User: The site on this Staphylococcus general stress protein features an arginine near the C-terminus, set between a phenylalanine and two isoleucines. How does a nanobody fare there as its side chains change?
The target sequence is: MKPVVKEYINVDELEVDIKALKDQGVNVQNIYILTKNSECITNIINNTHVTSISYYPIDSNNTFENKSENIKEKLKTLDFSESEIESYKNSIFDNKIFLIVNDFRIIGVL
The starting nanobody is: QVQLVESGGGLVQAGGSLRLSCAASGFTFSDSNMYWYRQAPGKEREWVAAIYKIDDSTRYADSVKGRFTISRDNAKNTVYLQMNSLKPEDTAVYYCNVFRRPGPGRFEDYWGQGTQVTVSA

Here is the predicted structure of the unmutated complex.
């Protein structure tokens, strides 16, 4: 079963959604962020107070940073295809941020 | 205000069938996922089935797969749970549930009062 994916441009909306998901009992280990900018992740953590959220920044070469081998395998264990993973990388260059939530209640809710 | 009212519970012998109904109001029913949960005495509430607003696709807990069927009637704002081949371990209070996101940072989780299902050996 594939997790739900929601794209964001507005980081404030992303942050309030993350906090609200945690408040509703979604396990933060089932929440993932794909983003271009590691500073964005620091701000998200500070503003949501969610310190154990998984995140995967992409460097300027359109590759996931030093942990990229783990992100591809992680997304494949979540039933994402290689072509879907590559598609997300392209959207991230357009300043999109992706929230991925592996929770059956969240499907179609975000 | 959101209201969910379950009905159709009762006492049934093992191997029997029951059909639960949940009448919903106070929200756009056709644009909402609907869920069934159950809670046996002394146990935590557990998820049973889901029907998603997108194409009415369905999911089931492994313990009920092949025996239970969730369905909906958007014209009646009603979700159903058809329970076949009932077992004593299916004995529980069954709850209808809707989980919604009306806007950024706002999630709403509404529950009915529940209907008792008792399956005797």

Reply: That arginine is target R105, and the site also takes in a helix carrying D17, A20, L21 and Q24. Every structure and binding effect here, however plausible, is computed rather than measured. Numbering runs sequentially along each chain, not by an antibody scheme. Each variant is compared with the incumbent, the best design so far.

User: What happens with N33Y in the binder's CDR1 plus P104H in CDR3?

Reply: The variant ranks far worse. N33 normally hydrogen-bonds to the backbone of target I107, and P104 rests against target E13. With both replaced, no reliable placement emerges. Tyrosine may be too bulky for asparagine's spot, but either change could be responsible.

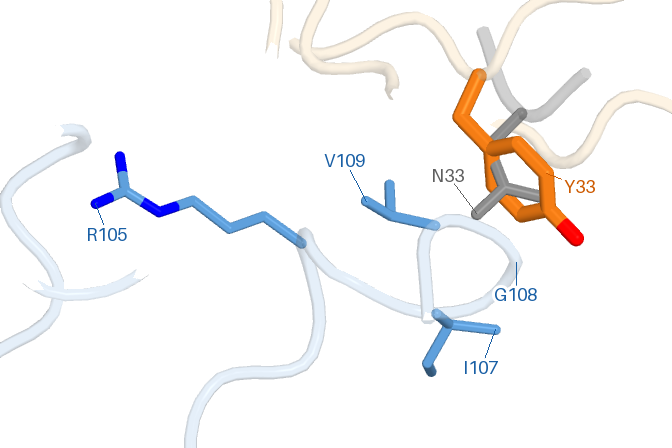
N33Y near target R105, I107, G108 and V109, with the old side chain gray, the new one orange and target residues blue. Dashes in these pictures mark polar contacts in a single prediction; the text counts only contacts that most of the models share.

User: And D109E in CDR3?

Reply: It is predicted to be neutral, so the incumbent stays. Binder D109 forms a salt bridge with target R105, whereas the longer glutamate only grazes it. Keeping a negative charge nearby may be enough.

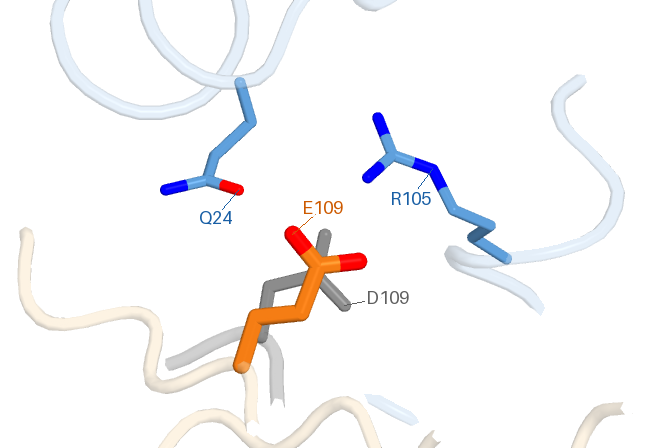
D109E with target Q24 and R105.

User: What about G105H, in the same loop?

Reply: That ranks worse. The backbone of binder G105 hydrogen-bonds to target D17, and with histidine the binding mode becomes uncertain. The contacts do not reveal why.

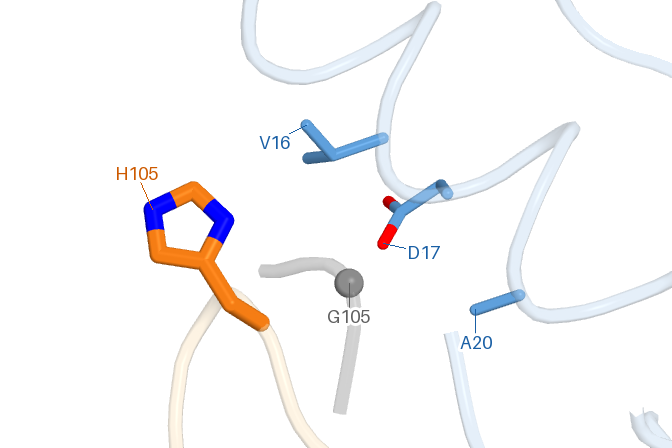
G105H, laid onto the earlier pose, with target V16, D17 and A20.

User: How do F99I and F107T do together in CDR3?

Reply: They are predicted to destabilize the complex severely. Binder F99 lies against target Q24, R105, I106 and V109, while binder F107 covers A20, L21, Q24, V109 and L110. The variant has no dependable pose. Smaller side chains probably leave this largely hydrophobic surface unfilled, though their separate effects are unknown.

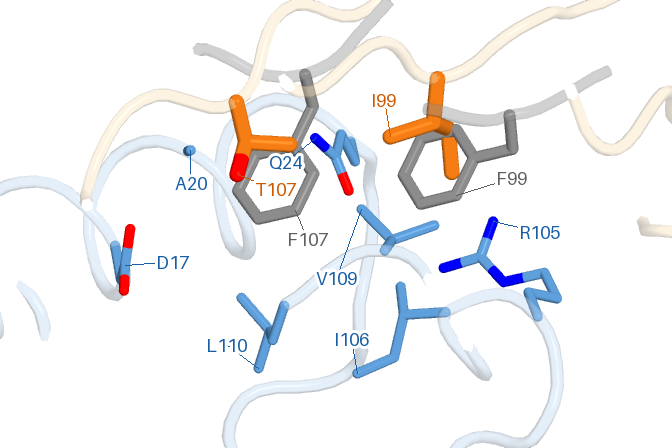
F99I and F107T with target D17, A20, Q24, R105, I106, V109 and L110.

User: What about Y35W in CDR1 with G105Y?

Reply: The modelled interaction gets stronger, and this variant becomes the incumbent. W35 keeps the tyrosine's contacts with target F104 and R105 but gives up its hydrogen bond to the R105 backbone. Binder Y105 trades glycine's bond to target D17 for contact with V16.

Elsewhere, binder Y37 gains a hydrogen bond to target R105, and binder F107 reaches I106. Binder R101 loses contact with target V109 and L110, as does P104 with E13. Added aromatic surface may outweigh those losses, but neither change can be credited alone.

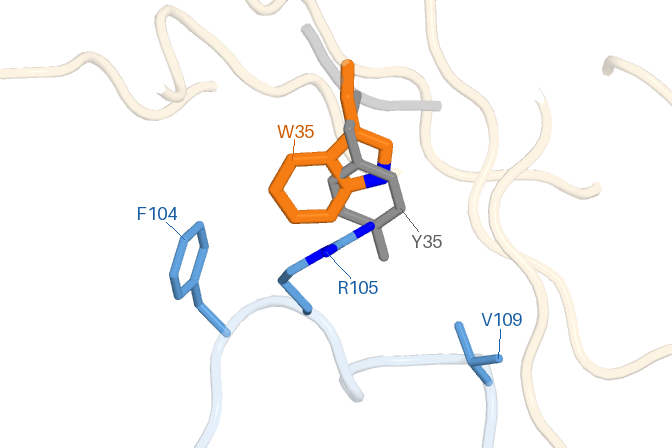
Y35W with target F104, R105 and V109.

User: With those carried forward, what does F99P do?

Reply: It scores far below the incumbent, with no credible docking. Proline presumably cannot replace the ring's contacts with target Q24, R105, I106 and V109, and it may distort the base of CDR3.

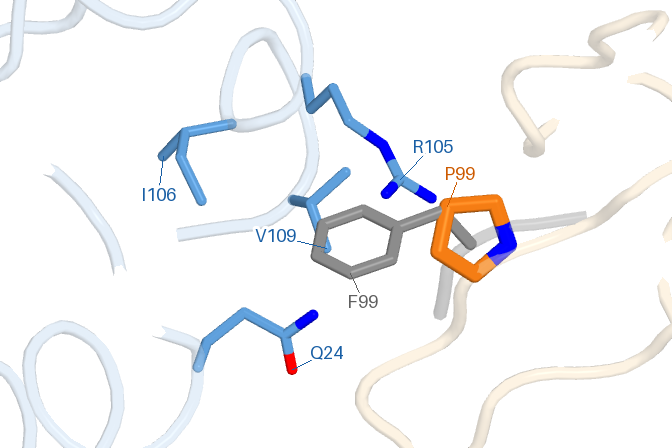
F99P, laid onto the earlier pose, with target Q24, R105, I106 and V109.

User: And P104I?

Reply: The ranking is about the same, so it is not kept. Binder P104 now only brushes target V16 and A20. Isoleucine settles against V16, but this extra hydrophobic contact brings no evident gain.

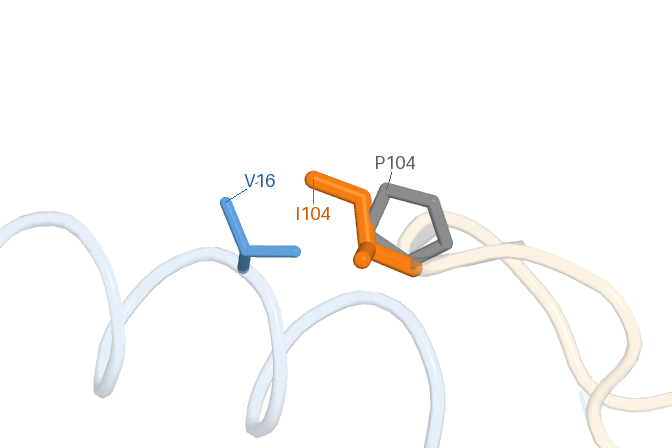
P104I with target V16.

User: What does F107Y do?

Reply: It is predicted to be strongly deleterious. Binder F107 nestles among target A20, L21, Q24, I106 and V109, and with tyrosine the pose is unresolved. The only addition is a hydroxyl, which suggests that this mostly nonpolar pocket lacks room or a hydrogen-bond partner for it.

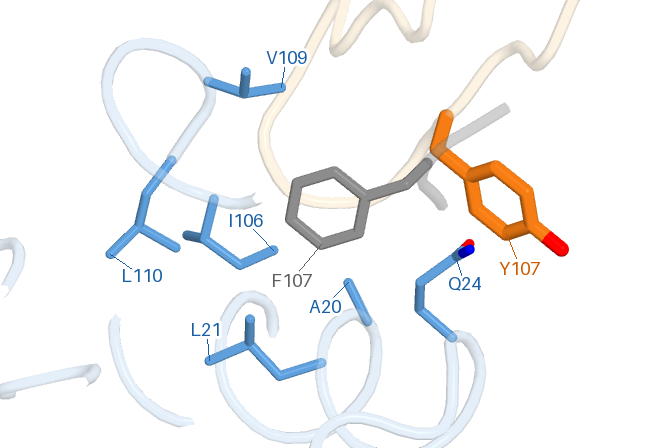
F107Y, laid onto the earlier pose, with target A20, L21, Q24, I106, V109 and L110.

User: How about N97Y and D109Y, at opposite ends of CDR3?

Reply: The pair ranks far worse. Binder N97 has only marginal contact with target R105, while D109 supplies the salt bridge. With both tyrosines, no convincing complex forms in the prediction. Losing the charge is a plausible cause, as is crowding.

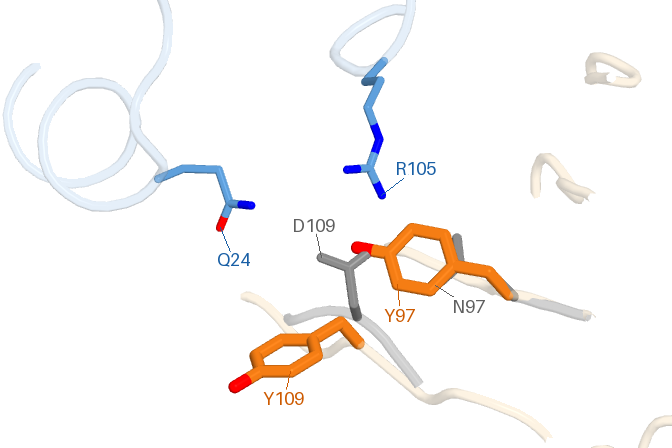
N97Y and D109Y, laid onto the earlier pose, with target Q24 and R105.

User: And D109L alone?

Reply: The modelled interaction gets much weaker. The salt bridge to target R105 disappears, and the nanobody adopts a different pose, with leucine against target D17 and L21. Since glutamate is tolerated here, an acidic group seems to help hold the original orientation.

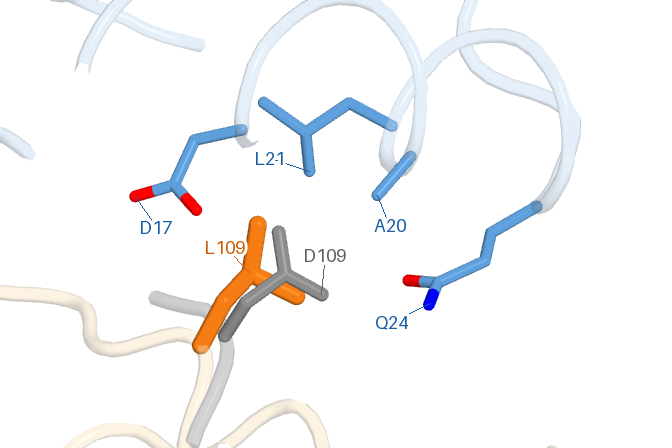
D109L with target D17, A20, L21 and Q24, the old binder laid onto the new pose.

User: What about R101N in CDR3?

Reply: This scores far below the incumbent. Binder R101 forms a salt bridge with target D17, despite sitting near the positive K6. Short, neutral asparagine cannot make that bridge, which may explain why the placement becomes unreliable.

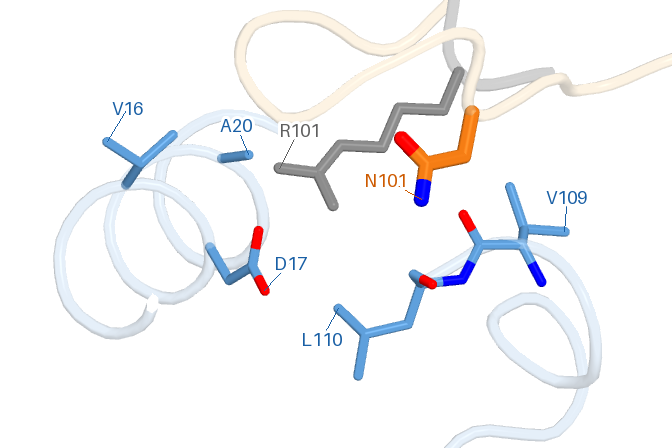
R101N, laid onto the earlier pose, with target V16, D17, A20, V109 and L110.

User: How does P104E fare?

Reply: It is predicted to destabilize the complex greatly. Proline's light contact with target V16 and A20 gives way to an undetermined pose. Isoleucine is accepted here, so losing proline is unlikely to be the problem. Repulsion from target E13 and D17 is more plausible.

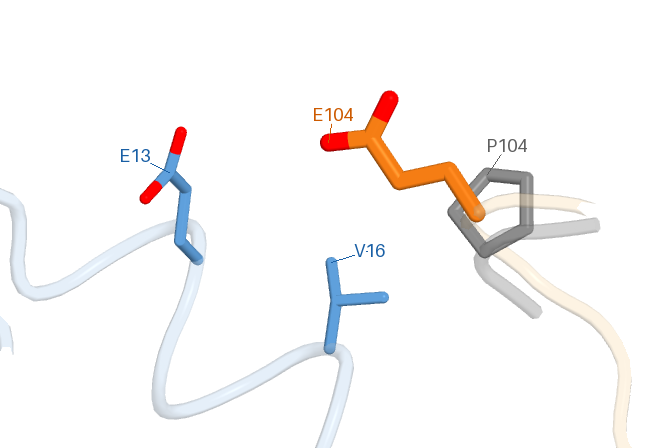
P104E with target E13 and V16.

User: What if W35F is combined with N97W?

Reply: The variant ranks level with the incumbent, which stays. F35 still meets target F104 and R105, and W97 leans on R105, which asparagine scarcely reaches. Binder N33 gains a hydrogen bond to the R105 backbone, and binder K53 and R101 pick up target V109. However, Y37 loses its bond to R105, and K53 loses its backbone bond and packing with target G108. Gains and losses appear to cancel.

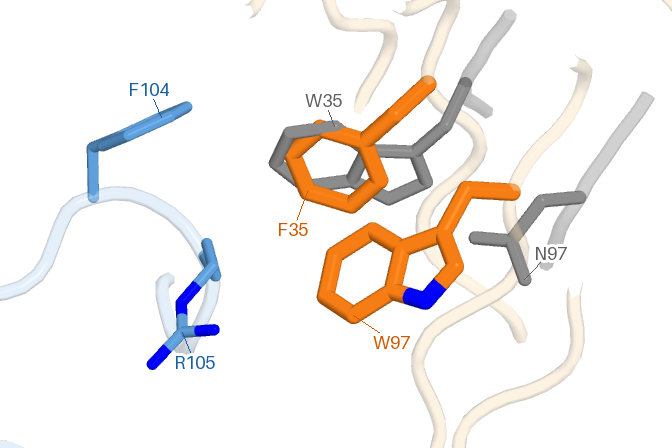
W35F and N97W with target F104 and R105.

User: And Y52P in CDR2 with F99V?

Reply: That ranks worse. Binder Y52 touches target M1 and I107 and hydrogen-bonds to the F104 backbone, whereas proline makes no lasting contact. V99 only skims target Q24, R105 and V109. Binder F107 gains target L110, but the Y37 bond to R105 and the K53 contacts with G108 are lost. Both smaller residues cover less of the target, so either could contribute.

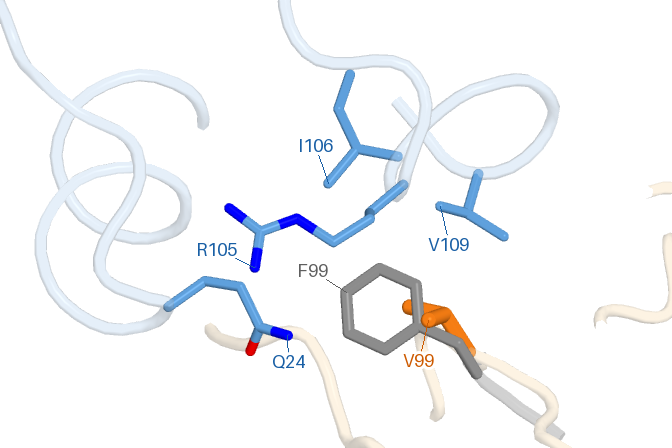
F99V with target Q24, R105, I106 and V109.

User: What does F107I do?

Reply: It scores far below the incumbent, and its pose cannot be trusted. Isoleucine is hydrophobic too, but its branched shape probably cannot span target A20, L21, Q24, I106 and V109 as the flat ring does.

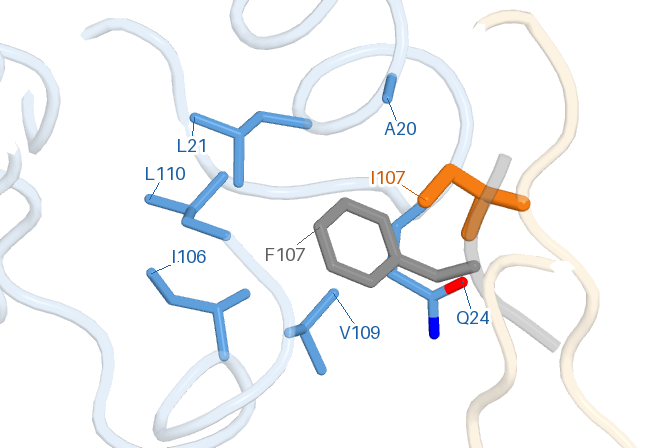
F107I with target A20, L21, Q24, I106, V109 and L110.

User: How about Y52S with Y105M?

Reply: Together they are predicted to be highly deleterious, leaving no clear binding mode. Serine removes the ring that meets target M1, F104 and I107, and methionine replaces the one against V16. Their individual costs cannot be separated.

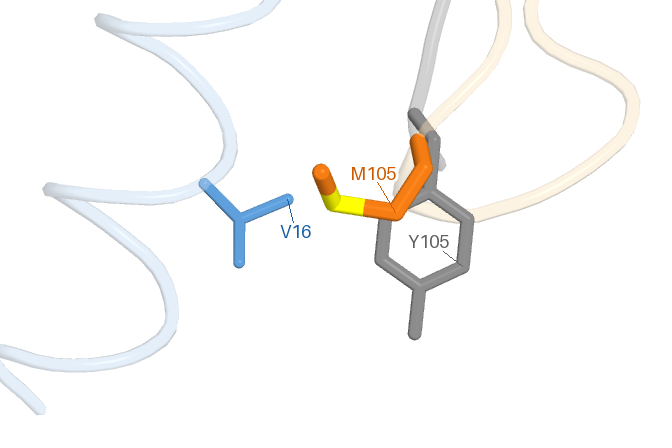
Y105M with target V16.

User: And R101K?

Reply: The modelled interaction gets far weaker. Lysine keeps the salt bridge to target D17, adds one to E13 and remains near K6, but the pose shifts. Binder W47 gains target R105, and binder Y105 gains contact with D12 and a hydrogen bond to N10. Meanwhile W35 leaves target F104, and the Y37 and K53 hydrogen bonds break. Charge alone seems insufficient, so arginine's reach and shape probably matter.

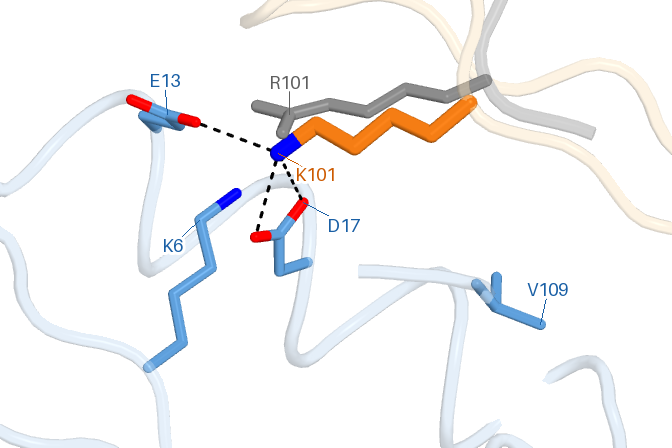
R101K with target K6, E13, D17 and V109, the old binder laid onto the new pose.

User: What about R100K, next door?

Reply: It ranks better and becomes the incumbent. Arginine and lysine alike make only glancing contact with target V109, so the contacts do not explain the gain.

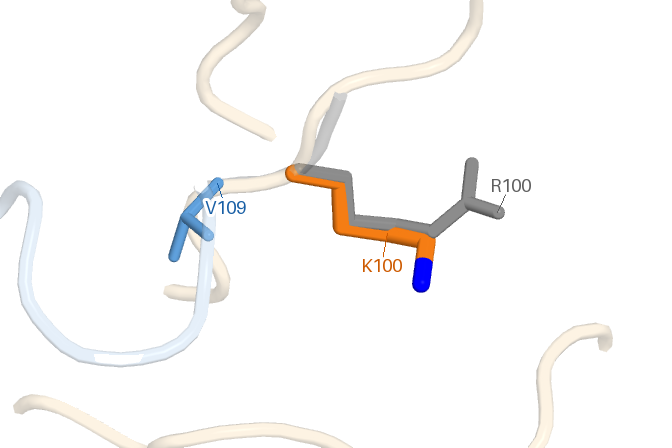
R100K with target V109.

User: Which design comes out on top?

Reply: The one carrying Y35W, G105Y and R100K. It ranks far better than the start, and its predicted interface is moderately confident.
Its sequence is: QVQLVESGGGLVQAGGSLRLSCAASGFTFSDSNMWWYRQAPGKEREWVAAIYKIDDSTRYADSVKGRFTISRDNAKNTVYLQMNSLKPEDTAVYYCNVFKRPGPYRFEDYWGQGTQVTVSA

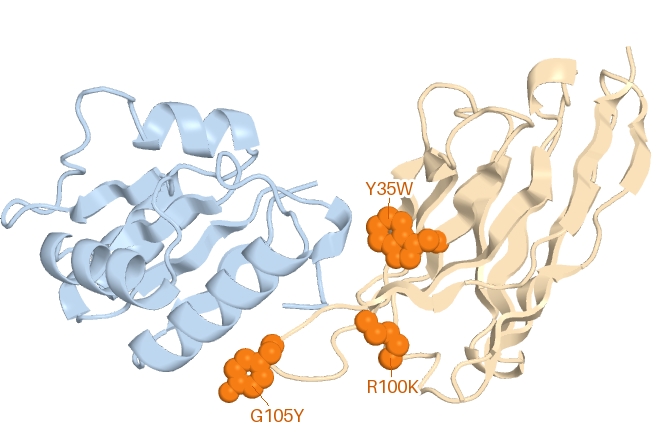
The final complex, with the target pale blue, the binder pale orange and side chains that differ from the start as orange spheres.

User: So what does this target want from a binder?

Reply: The predictions favor an aromatic core flanked by salt bridges. Binder F107 fills the pocket around target A20, L21 and V109, with F99 beside it against R105 and I106. On one flank, arginine at binder position 101 pairs with target D17. On the other, an acid at binder position 109 faces target R105.

Around that core, the best design places W35 against target F104 and R105, Y52 against M1 and I107, and Y105 against V16. Binder N33 and K53 hydrogen-bond to the target's backbone. Support for these residues comes only from paired changes or modelled contacts. Lysine is preferred at binder position 100, for reasons unknown.

On the binder, the predictions argue against tyrosine or isoleucine at 107, proline at 99, lysine or asparagine at 101, leucine at 109, glutamate at 104 and histidine at 105.